An antibody Fv against a Microvirga cold-shock protein

The target was a cold-shock protein from Microvirga: MMTDKVKSYDEAEGFGFIQPDDAGQDVFVNAIAVERAGLSDLVAGQMASFDTFIDRRSGMIAIHDVEAA

The starting Fv, numbered sequentially along each chain, was: VH: EVQLVESGAEVKKPGASVKVSCKASGYTFTDYIMHWVRQAPGQRLEWMGWIMPKSGKAKYSQKFQDRVTITRDTSASTAYMELSSLRSEDTAIYYCARSLLPIGSDDYYDYFGYLKYWGQGTLVTVSS VL: QSALTQPASVSGSPGQSITISCTGTSSDVGSYDIDSWFQQHPGKAPKLMLYDVSKRPSGVSSRFSGSKSGNTASLTISGLQAEDEADYYCSSSSMILTHVFGGGTKLTVL

Computed backbone of the complex, before any changes:
Amino acid sequence: MMTDKVKSYDEAEGFGFIQPDDAGQDVFVNAIAVERAGLSDLVAGQMASFDTFIDRRSGMIAIHDVEAA
Amino acid sequence: EVQLVESGAEVKKPGASVKVSCKASGYTFTDYIMHWVRQAPGQRLEWMGWIMPKSGKAKYSQKFQDRVTITRDTSASTAYMELSSLRSEDTAIYYCARSLLPIGSDDYYDYFGYLKYWGQGTLVTVSS
Amino acid sequence: QSALTQPASVSGSPGQSITISCTGTSSDVGSYDIDSWFQQHPGKAPKLMLYDVSKRPSGVSSRFSGSKSGNTASLTISGLQAEDEADYYCSSSSMILTHVFGGGTKLTVL
Repeated sequence: MMTDKVKSYDEAEGFGFIQPDDAGQDVFVNAIAVERAGLSDLVAGQMASFDTFIDRRSGMIAIHDVEAA
Repeated sequence: EVQLVESGAEVKKPGASVKVSCKASGYTFTDYIMHWVRQAPGQRLEWMGWIMPKSGKAKYSQKFQDRVTITRDTSASTAYMELSSLRSEDTAIYYCARSLLPIGSDDYYDYFGYLKYWGQGTLVTVSS
Repeated sequence: QSALTQPASVSGSPGQSITISCTGTSSDVGSYDIDSWFQQHPGKAPKLMLYDVSKRPSGVSSRFSGSKSGNTASLTISGLQAEDEADYYCSSSSMILTHVFGGGTKLTVL
């Protein structure tokens, strides 16, 4: 689990990004990850803890599990 | 066995609304994303949106977002699609469809896409 | 907008193989990445024939196979049979949780 700041989350569109502590790429999060966490949304600037994987179609770094920090 | 049973055919006037129901059985309703898809006569399938039944959170295709509302009643294991301000072009068969796998796998596509189970379809006819 | 392009029709004779193509776009988040194929007989709901490009659900004949190269997915039906005559739709889902279908291909078995 990593802990980093939510960069953005659009509740109506159901996706957003988390900014990593290091100089890596932003990490993608969607409404399914938020739903699995039992959360209604994420808020920009909020700290979150998460695990990542590489999405096999887009190649983007995406979130498997997330929780509010 | 998984079954999705939709409400009966509807005849509506332009400007009215329609609400189609989809009663699910044979599985845990709140574990799977439910989609709504329509098909006008002789036309392609059109995705309208989805709902996560546990939270009630829904997303709509851009084409329909101004007129469609997708809801559910978890105690009745039933999803609903309501389309307002009906036009003759809304004459179509309306399907509910469930994803292949429950929410929880590592791959979003496993439990979001792959529409395995379909209702029998609800014909909505819009005529004056 | 239309996202997935299929030929309007294809035809084949019993016992032959035929291929139906589906072409989408890629290059950004929310791009169409073709992953599923549906068969639809008249008056019936669509039936999922292939998912994740090439996987078959339980009960689908191994005569149905799928592949993908770049932005184009292919459904191949070998040993064509009269009951294969139907409409076939490709579909795409995305990591931003959108979904879209192709325009459909009518398969005629002659």

All structures and outcomes described here were computed predictions, not measurements.

The first trial, VH K59N + S105N + Y114G, scored below the starting design. VH K59 had formed a salt bridge with target E13 and a hydrogen bond to its backbone, VH Y114 had hydrogen-bonded to target R57, and VH S105 had only grazed target H64. The variant could not be placed reliably on the target. Losing the lysine's charge and the tyrosine's side chain was a plausible cause, though the mutations were not tested separately.

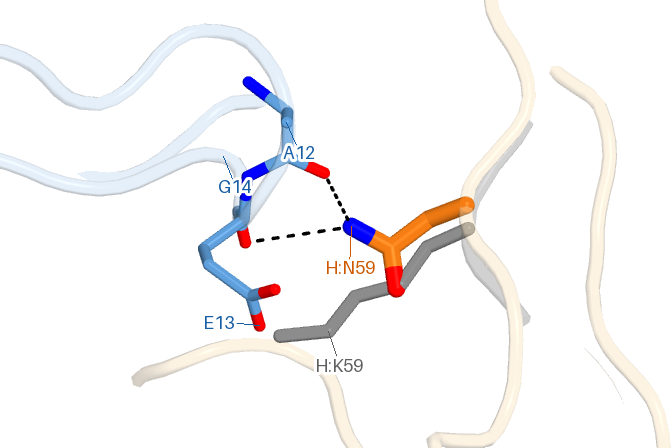
VH K59N near target A12, E13 and G14, with the old side chain gray, the new one orange and target residues blue. In every panel, a dashed line is a polar contact in that particular model; the description keeps to bonds found in a majority of the models.

With VH M52V + D106I, predicted binding was weaker than at the start. VH M52 had lain across A31, I32 and E35 on the target's helix, whereas the shorter valine reached only E35. The backbone hydrogen bond from VH S55 to target E35 disappeared, as did the packing of VL L97 on target A31. New contacts, VH I106 with target H64 and VH W50 with target I32, apparently did not make up for the looser fit at the helix.

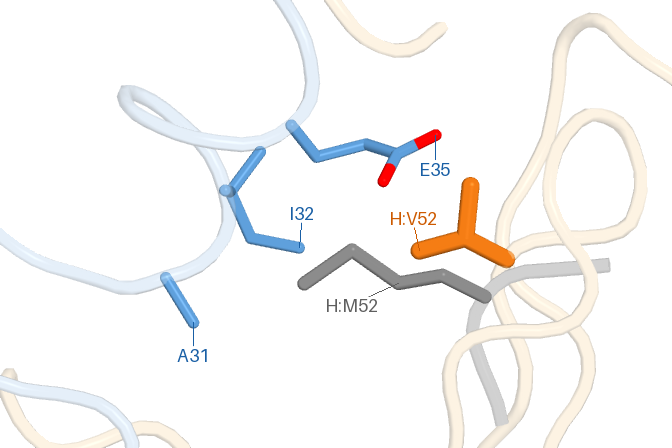
VH M52V beside target A31, I32 and E35.

Predicted affinity fell sharply when the starting design received VH M52N + Y108N and VL D33N. Both VH mutations put a small polar amide in place of a larger packing group: M52 had covered the target's helix, and Y108 had rested against target N30, I32 and F53. The VL mutation removed a negative charge beside target R57. No dependable pose emerged, and any of these losses could have contributed.

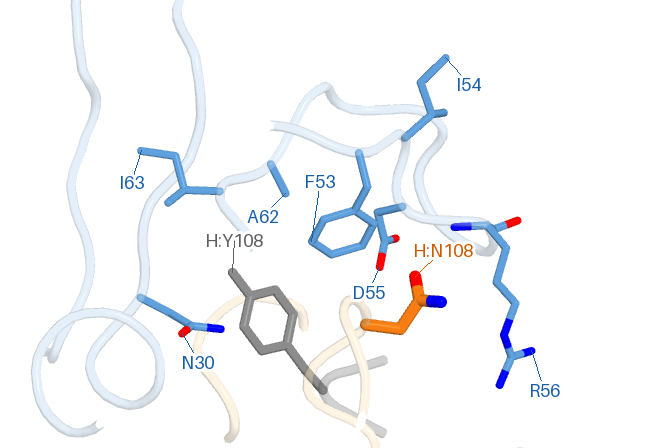
VH Y108N, overlaid on the earlier pose, near target N30, F53 and D55.

VH D107E + Y114P scored far below the starting design. VH D107 had formed a salt bridge with target R56, and glutamate kept the charge while extending it by one carbon. Proline removed the group through which VH Y114 had bonded to target R57 and may also have distorted CDR-H3, but the modelled complex was too uncertain to show this.

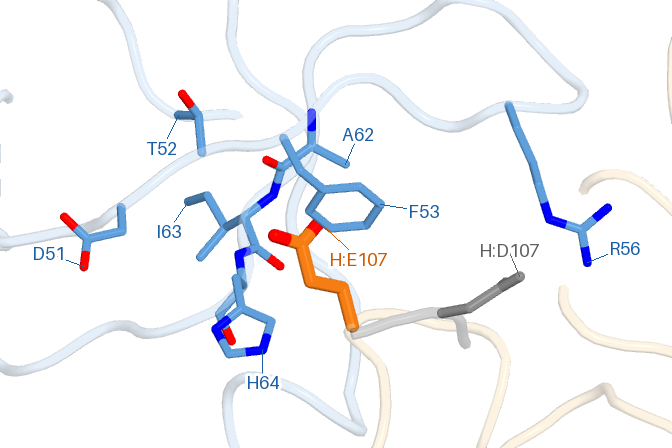
VH D107E, overlaid on the earlier pose, near target F53, R56 and H64.

VH D106T + VL D52L raised predicted affinity, and this variant became the best design so far. VH T106, like the aspartate before it, only brushed target H64. VL position 52 exchanged salt bridges with target R56 and R57 for leucine packing against R56. CDR-H3 also changed its contacts: VH I103 and S105 gained backbone hydrogen bonds to target R36, and VH Y108 left target N30 and met H64. Meanwhile, VH D107 lost its salt bridge to target R56, and VH Y109 its hydrogen bond to target D55. The loop's new contacts may have outweighed these losses, although neither mutation could be credited alone.

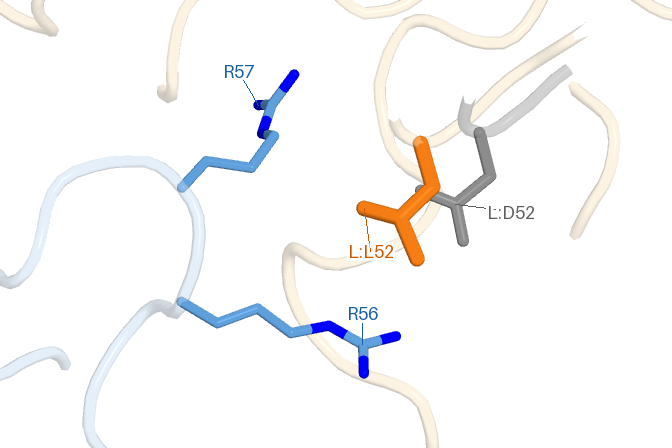
VL D52L beside target R56 and R57.

Adding VH I33P + Y109G to that design made predicted binding much weaker. VH I33 had packed against target I32, and VH Y109 against target F53. The variant had no reliable pose. Besides removing hydrophobic surface, proline restricts the backbone and glycine loosens it, so changes in loop shape could also have played a part.

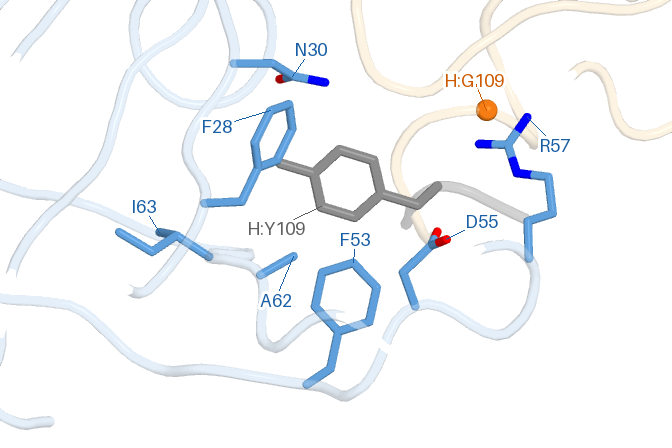
VH Y109G near target F28, N30, F53 and D55.

The next trial, VH M52Y + K57H + Y114A, scored far below the best design so far. In that design, VH K57 only skimmed target E11 and S40, and VH Y114 no longer held a steady contact. VH M52 still packed on target A31, I32 and E35, where a rigid ring may have fitted less well than flexible methionine. With no trustworthy structure for the variant, this remained an inference.

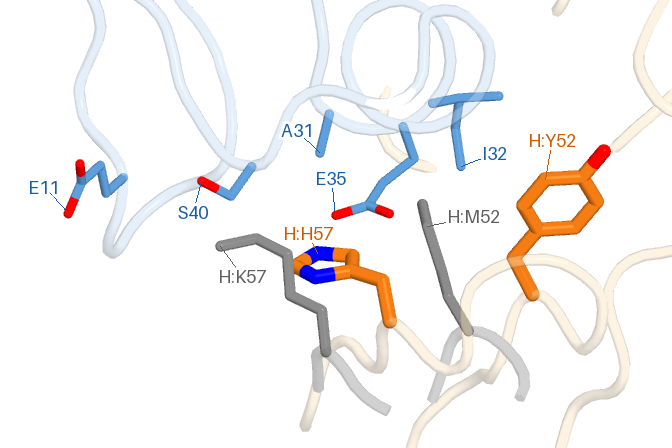
VH M52Y + K57H near target E11, A31, I32, E35 and S40.

VH I33P + S105L + Y114K, together with VL D35R, brought a steep fall in predicted affinity. VL D35 had formed a salt bridge with target R57, so arginine there would be expected to turn attraction into repulsion. The trial also altered VH I33, which packed on target I32, and VH S105, whose backbone bonded to target R36, and it added a positive charge at VH 114, which had no steady contact. The binding geometry was unresolved, and these effects could not be separated.

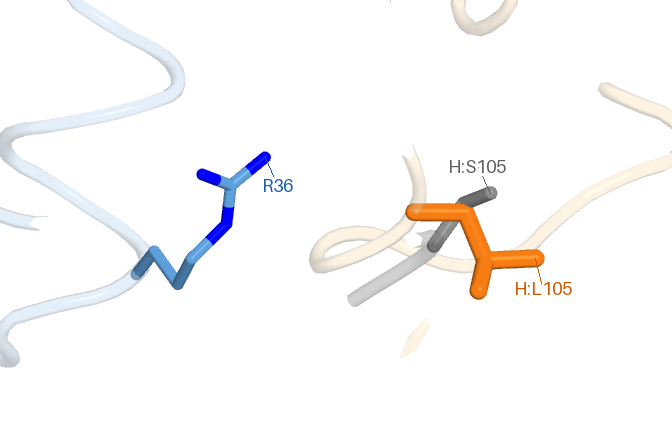
VH S105L beside target R36.

Predicted binding was far weaker with VH Y108F + Y109N and VL S93P + M95H. Both VH tyrosines had packed on target F53, with Y108 also reaching target H64. VL S93 had hydrogen-bonded to target R57, while VL M95 had packed on target F28 and D55 and bonded through its backbone to target N30. No convincing pose was found. Proline lacks both serine's hydroxyl and its backbone NH, and histidine is more polar and less pliable than methionine, so disruption of CDR-L3 was one reasonable explanation.

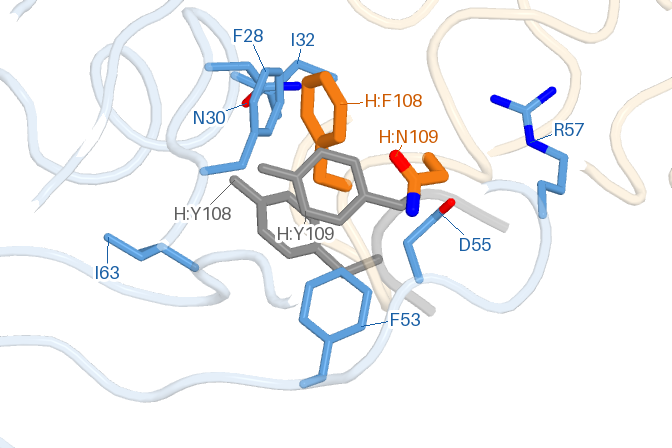
VH Y108F + Y109N, overlaid on the earlier pose, near target N30, I32, F53 and D55.

VH S55D + VL L52Y lowered predicted affinity greatly. VH S55 had hydrogen-bonded to target E35 through both backbone and side chain, and aspartate would have set a negative charge against that glutamate. Tyrosine may also have been too bulky where VL L52 had packed on target R56. The complex was not modelled firmly enough to confirm either idea.

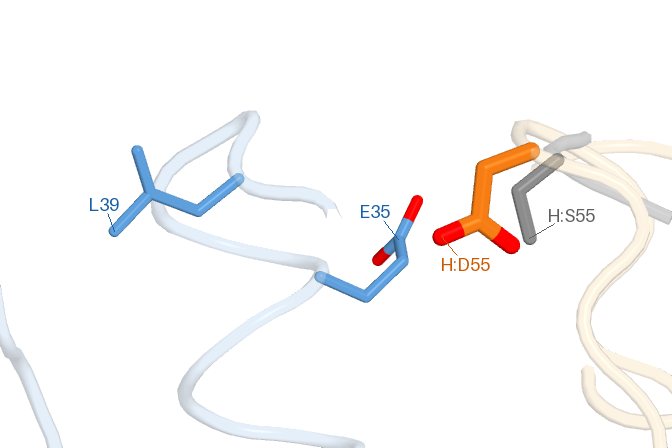
VH S55D beside target E35 and L39.

VH Y109E + Y111F with VL L52D scored above the best design so far and was carried forward. VH position 109 gave up its packing on target F53, and the glutamate found no steady partner. VH F111, however, packed on target N30, F53 and H64, where the tyrosine had made no lasting contact. Removing the hydroxyl may have let the ring settle against this partly aromatic surface. VL 52 returned to its original aspartate and regained a salt bridge with target R56, which could equally have contributed.

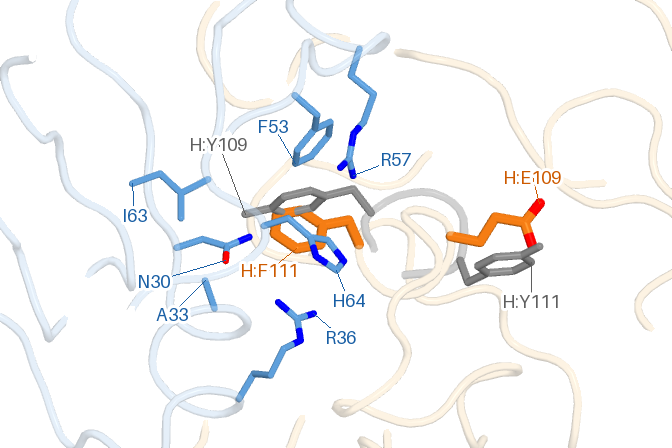
VH Y109E + Y111F near target N30, F53, R57 and H64, with the old binder overlaid on the new pose.

On this new background, VL S31R + V53Y + M95R made predicted binding much weaker. VL M95 had packed on target F28, D55 and M60, a largely nonpolar patch likely to be a poor home for arginine. VL S31 had lightly touched target R57 and S58, so an arginine there risked charge repulsion. VL V53 had no regular contact. The variant's placement was too uncertain to tell which change mattered.

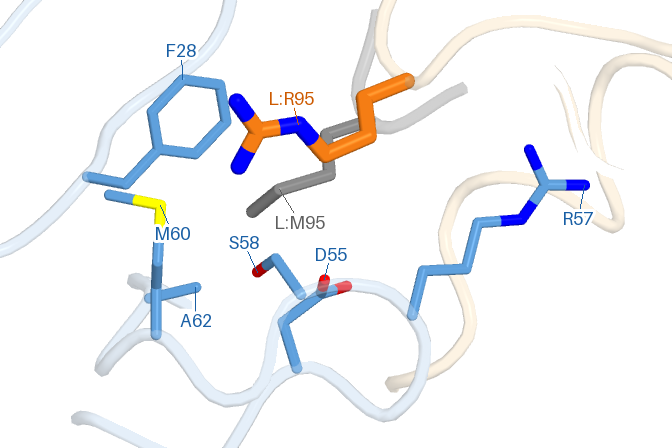
VL M95R near target F28, D55, R57 and M60.

Predicted affinity dropped steeply with VH I33Y + Y114G and VL S94L. By then VH I33 only grazed target I32, VH Y114 had no stable contact, and VL S94 made a backbone hydrogen bond to target R57. These sparse contacts did not explain so large a loss, and the variant offered no reliable structure to inspect.

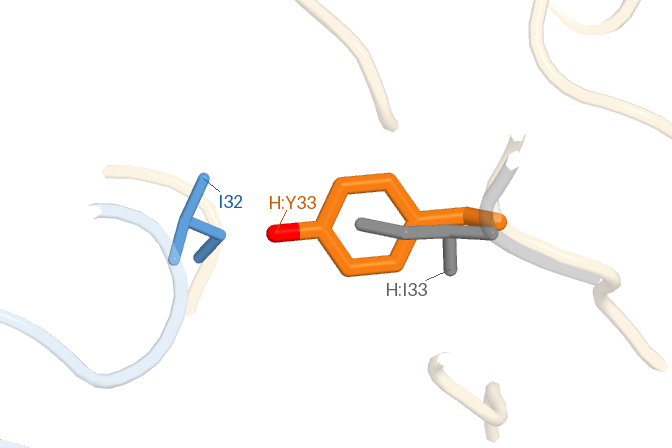
VH I33Y, overlaid on the earlier pose, beside target I32.

VL D52F + I96V scored far below the best design so far. At VL 52, the salt bridge with target R56 gave way to packing on target R57, and elsewhere VH F111 lost its contact with target H64. VL V96 packed on target F15, as isoleucine had. Loss of charge alone was a doubtful explanation, because leucine at VL 52 had been part of an improvement. Both phenylalanine and tyrosine had now appeared there in much poorer variants, suggesting that an aromatic ring fitted badly.

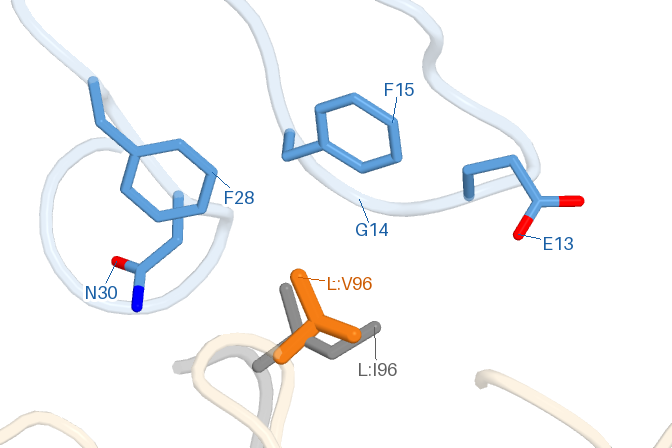
VL I96V near target E13, G14, F15, F28 and N30.

With VH S55R + G104N + S105A and VL I96V, predicted binding was stronger, and all of these mutations were kept. VH R55 replaced serine's hydrogen bonds to target E35 with a salt bridge, packed on target E35 and G38, and hydrogen-bonded to the G38 backbone. This charge pairing was a plausible source of the gain, consistent with the poor result when aspartate was present. VH A105 made a backbone hydrogen bond to target R36, which the serine had by then only brushed, while VH N104 stayed as marginal as the glycine. VH K57 moved its hydrogen bond from the backbone of target S40 to that of E11, and VL V29 lost its packing on target F28. VL V96 again kept the contact with target F15, suggesting that valine had not been the main problem in the preceding trial.

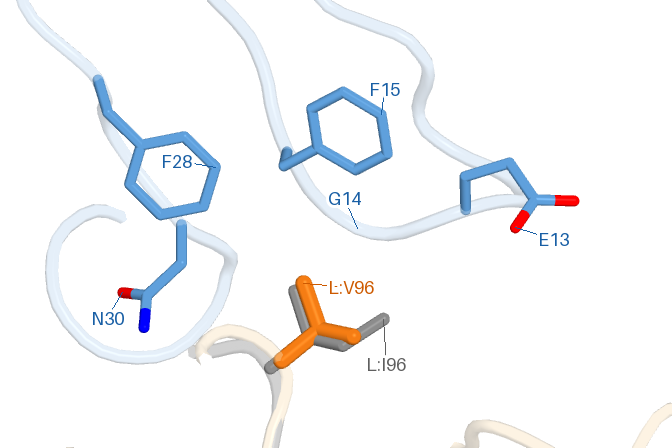
VL I96V with target F15 and the surrounding E13, G14, F28 and N30.

VH W50F + F111L combined with VL S93A + L97N caused a large fall in predicted affinity. VH F111 had packed on target F53 and H64, and VL L97 on target I32. VH W50 had scarcely reached target A31, and VL S93 no longer had a steady contact. Loss of the ring at VH 111 and of the nonpolar side chain at VL 97 seemed the likelier causes, though no pose was certain enough to check.

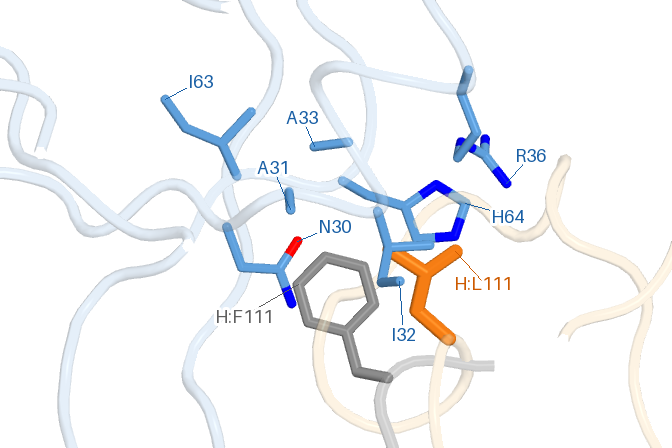
VH F111L, overlaid on the earlier pose, near target N30, I32, R36 and H64.

The best design overall carried VH S55R + G104N + S105A + D106T + Y109E + Y111F and VL I96V. It scored far above the start, and its interface was predicted with moderate confidence. Its sequence was: VH: EVQLVESGAEVKKPGASVKVSCKASGYTFTDYIMHWVRQAPGQRLEWMGWIMPKRGKAKYSQKFQDRVTITRDTSASTAYMELSSLRSEDTAIYYCARSLLPINATDYEDFFGYLKYWGQGTLVTVSS VL: QSALTQPASVSGSPGQSITISCTGTSSDVGSYDIDSWFQQHPGKAPKLMLYDVSKRPSGVSSRFSGSKSGNTASLTISGLQAEDEADYYCSSSSMVLTHVFGGGTKLTVL

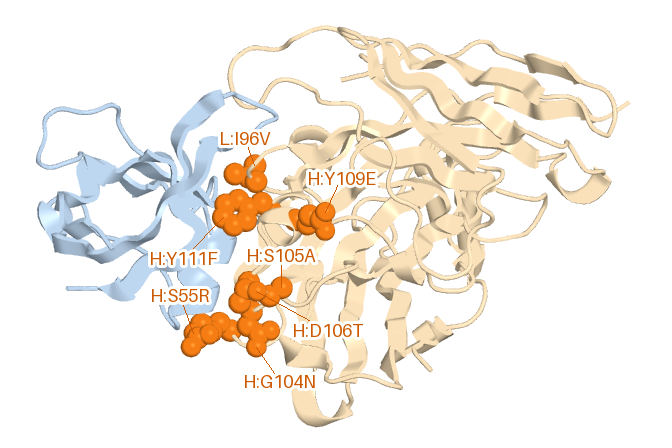
The final complex, with the target pale blue, the binder pale orange and side chains that differ from the start shown as orange spheres.

Against this target, the predictions favored nonpolar packing flanked by complementary charges. The packing came from flexible VH M52 and aliphatic VL L97 on the target's helix around I32, aromatic VH Y108 and F111 on target F53 and H64, VL M95 on target F28, and isoleucine or valine at VL 96 on target F15. Positive side chains at VH 55, 57 and 59 met target E35, E11 and E13, respectively, while aspartates at VL 52 and 33 faced target R56 and R57. The CDR-H3 backbone at VH 103 and 105 hydrogen-bonded to target R36.

The predictions disfavored variants that replaced VH M52 or VL M95, placed a like charge beside target E35 or R57, put an aromatic ring at VL 52, or introduced proline or glycine into the binding loops. Because every trial combined mutations, these preferences were inferred from patterns across variants rather than established for single residues.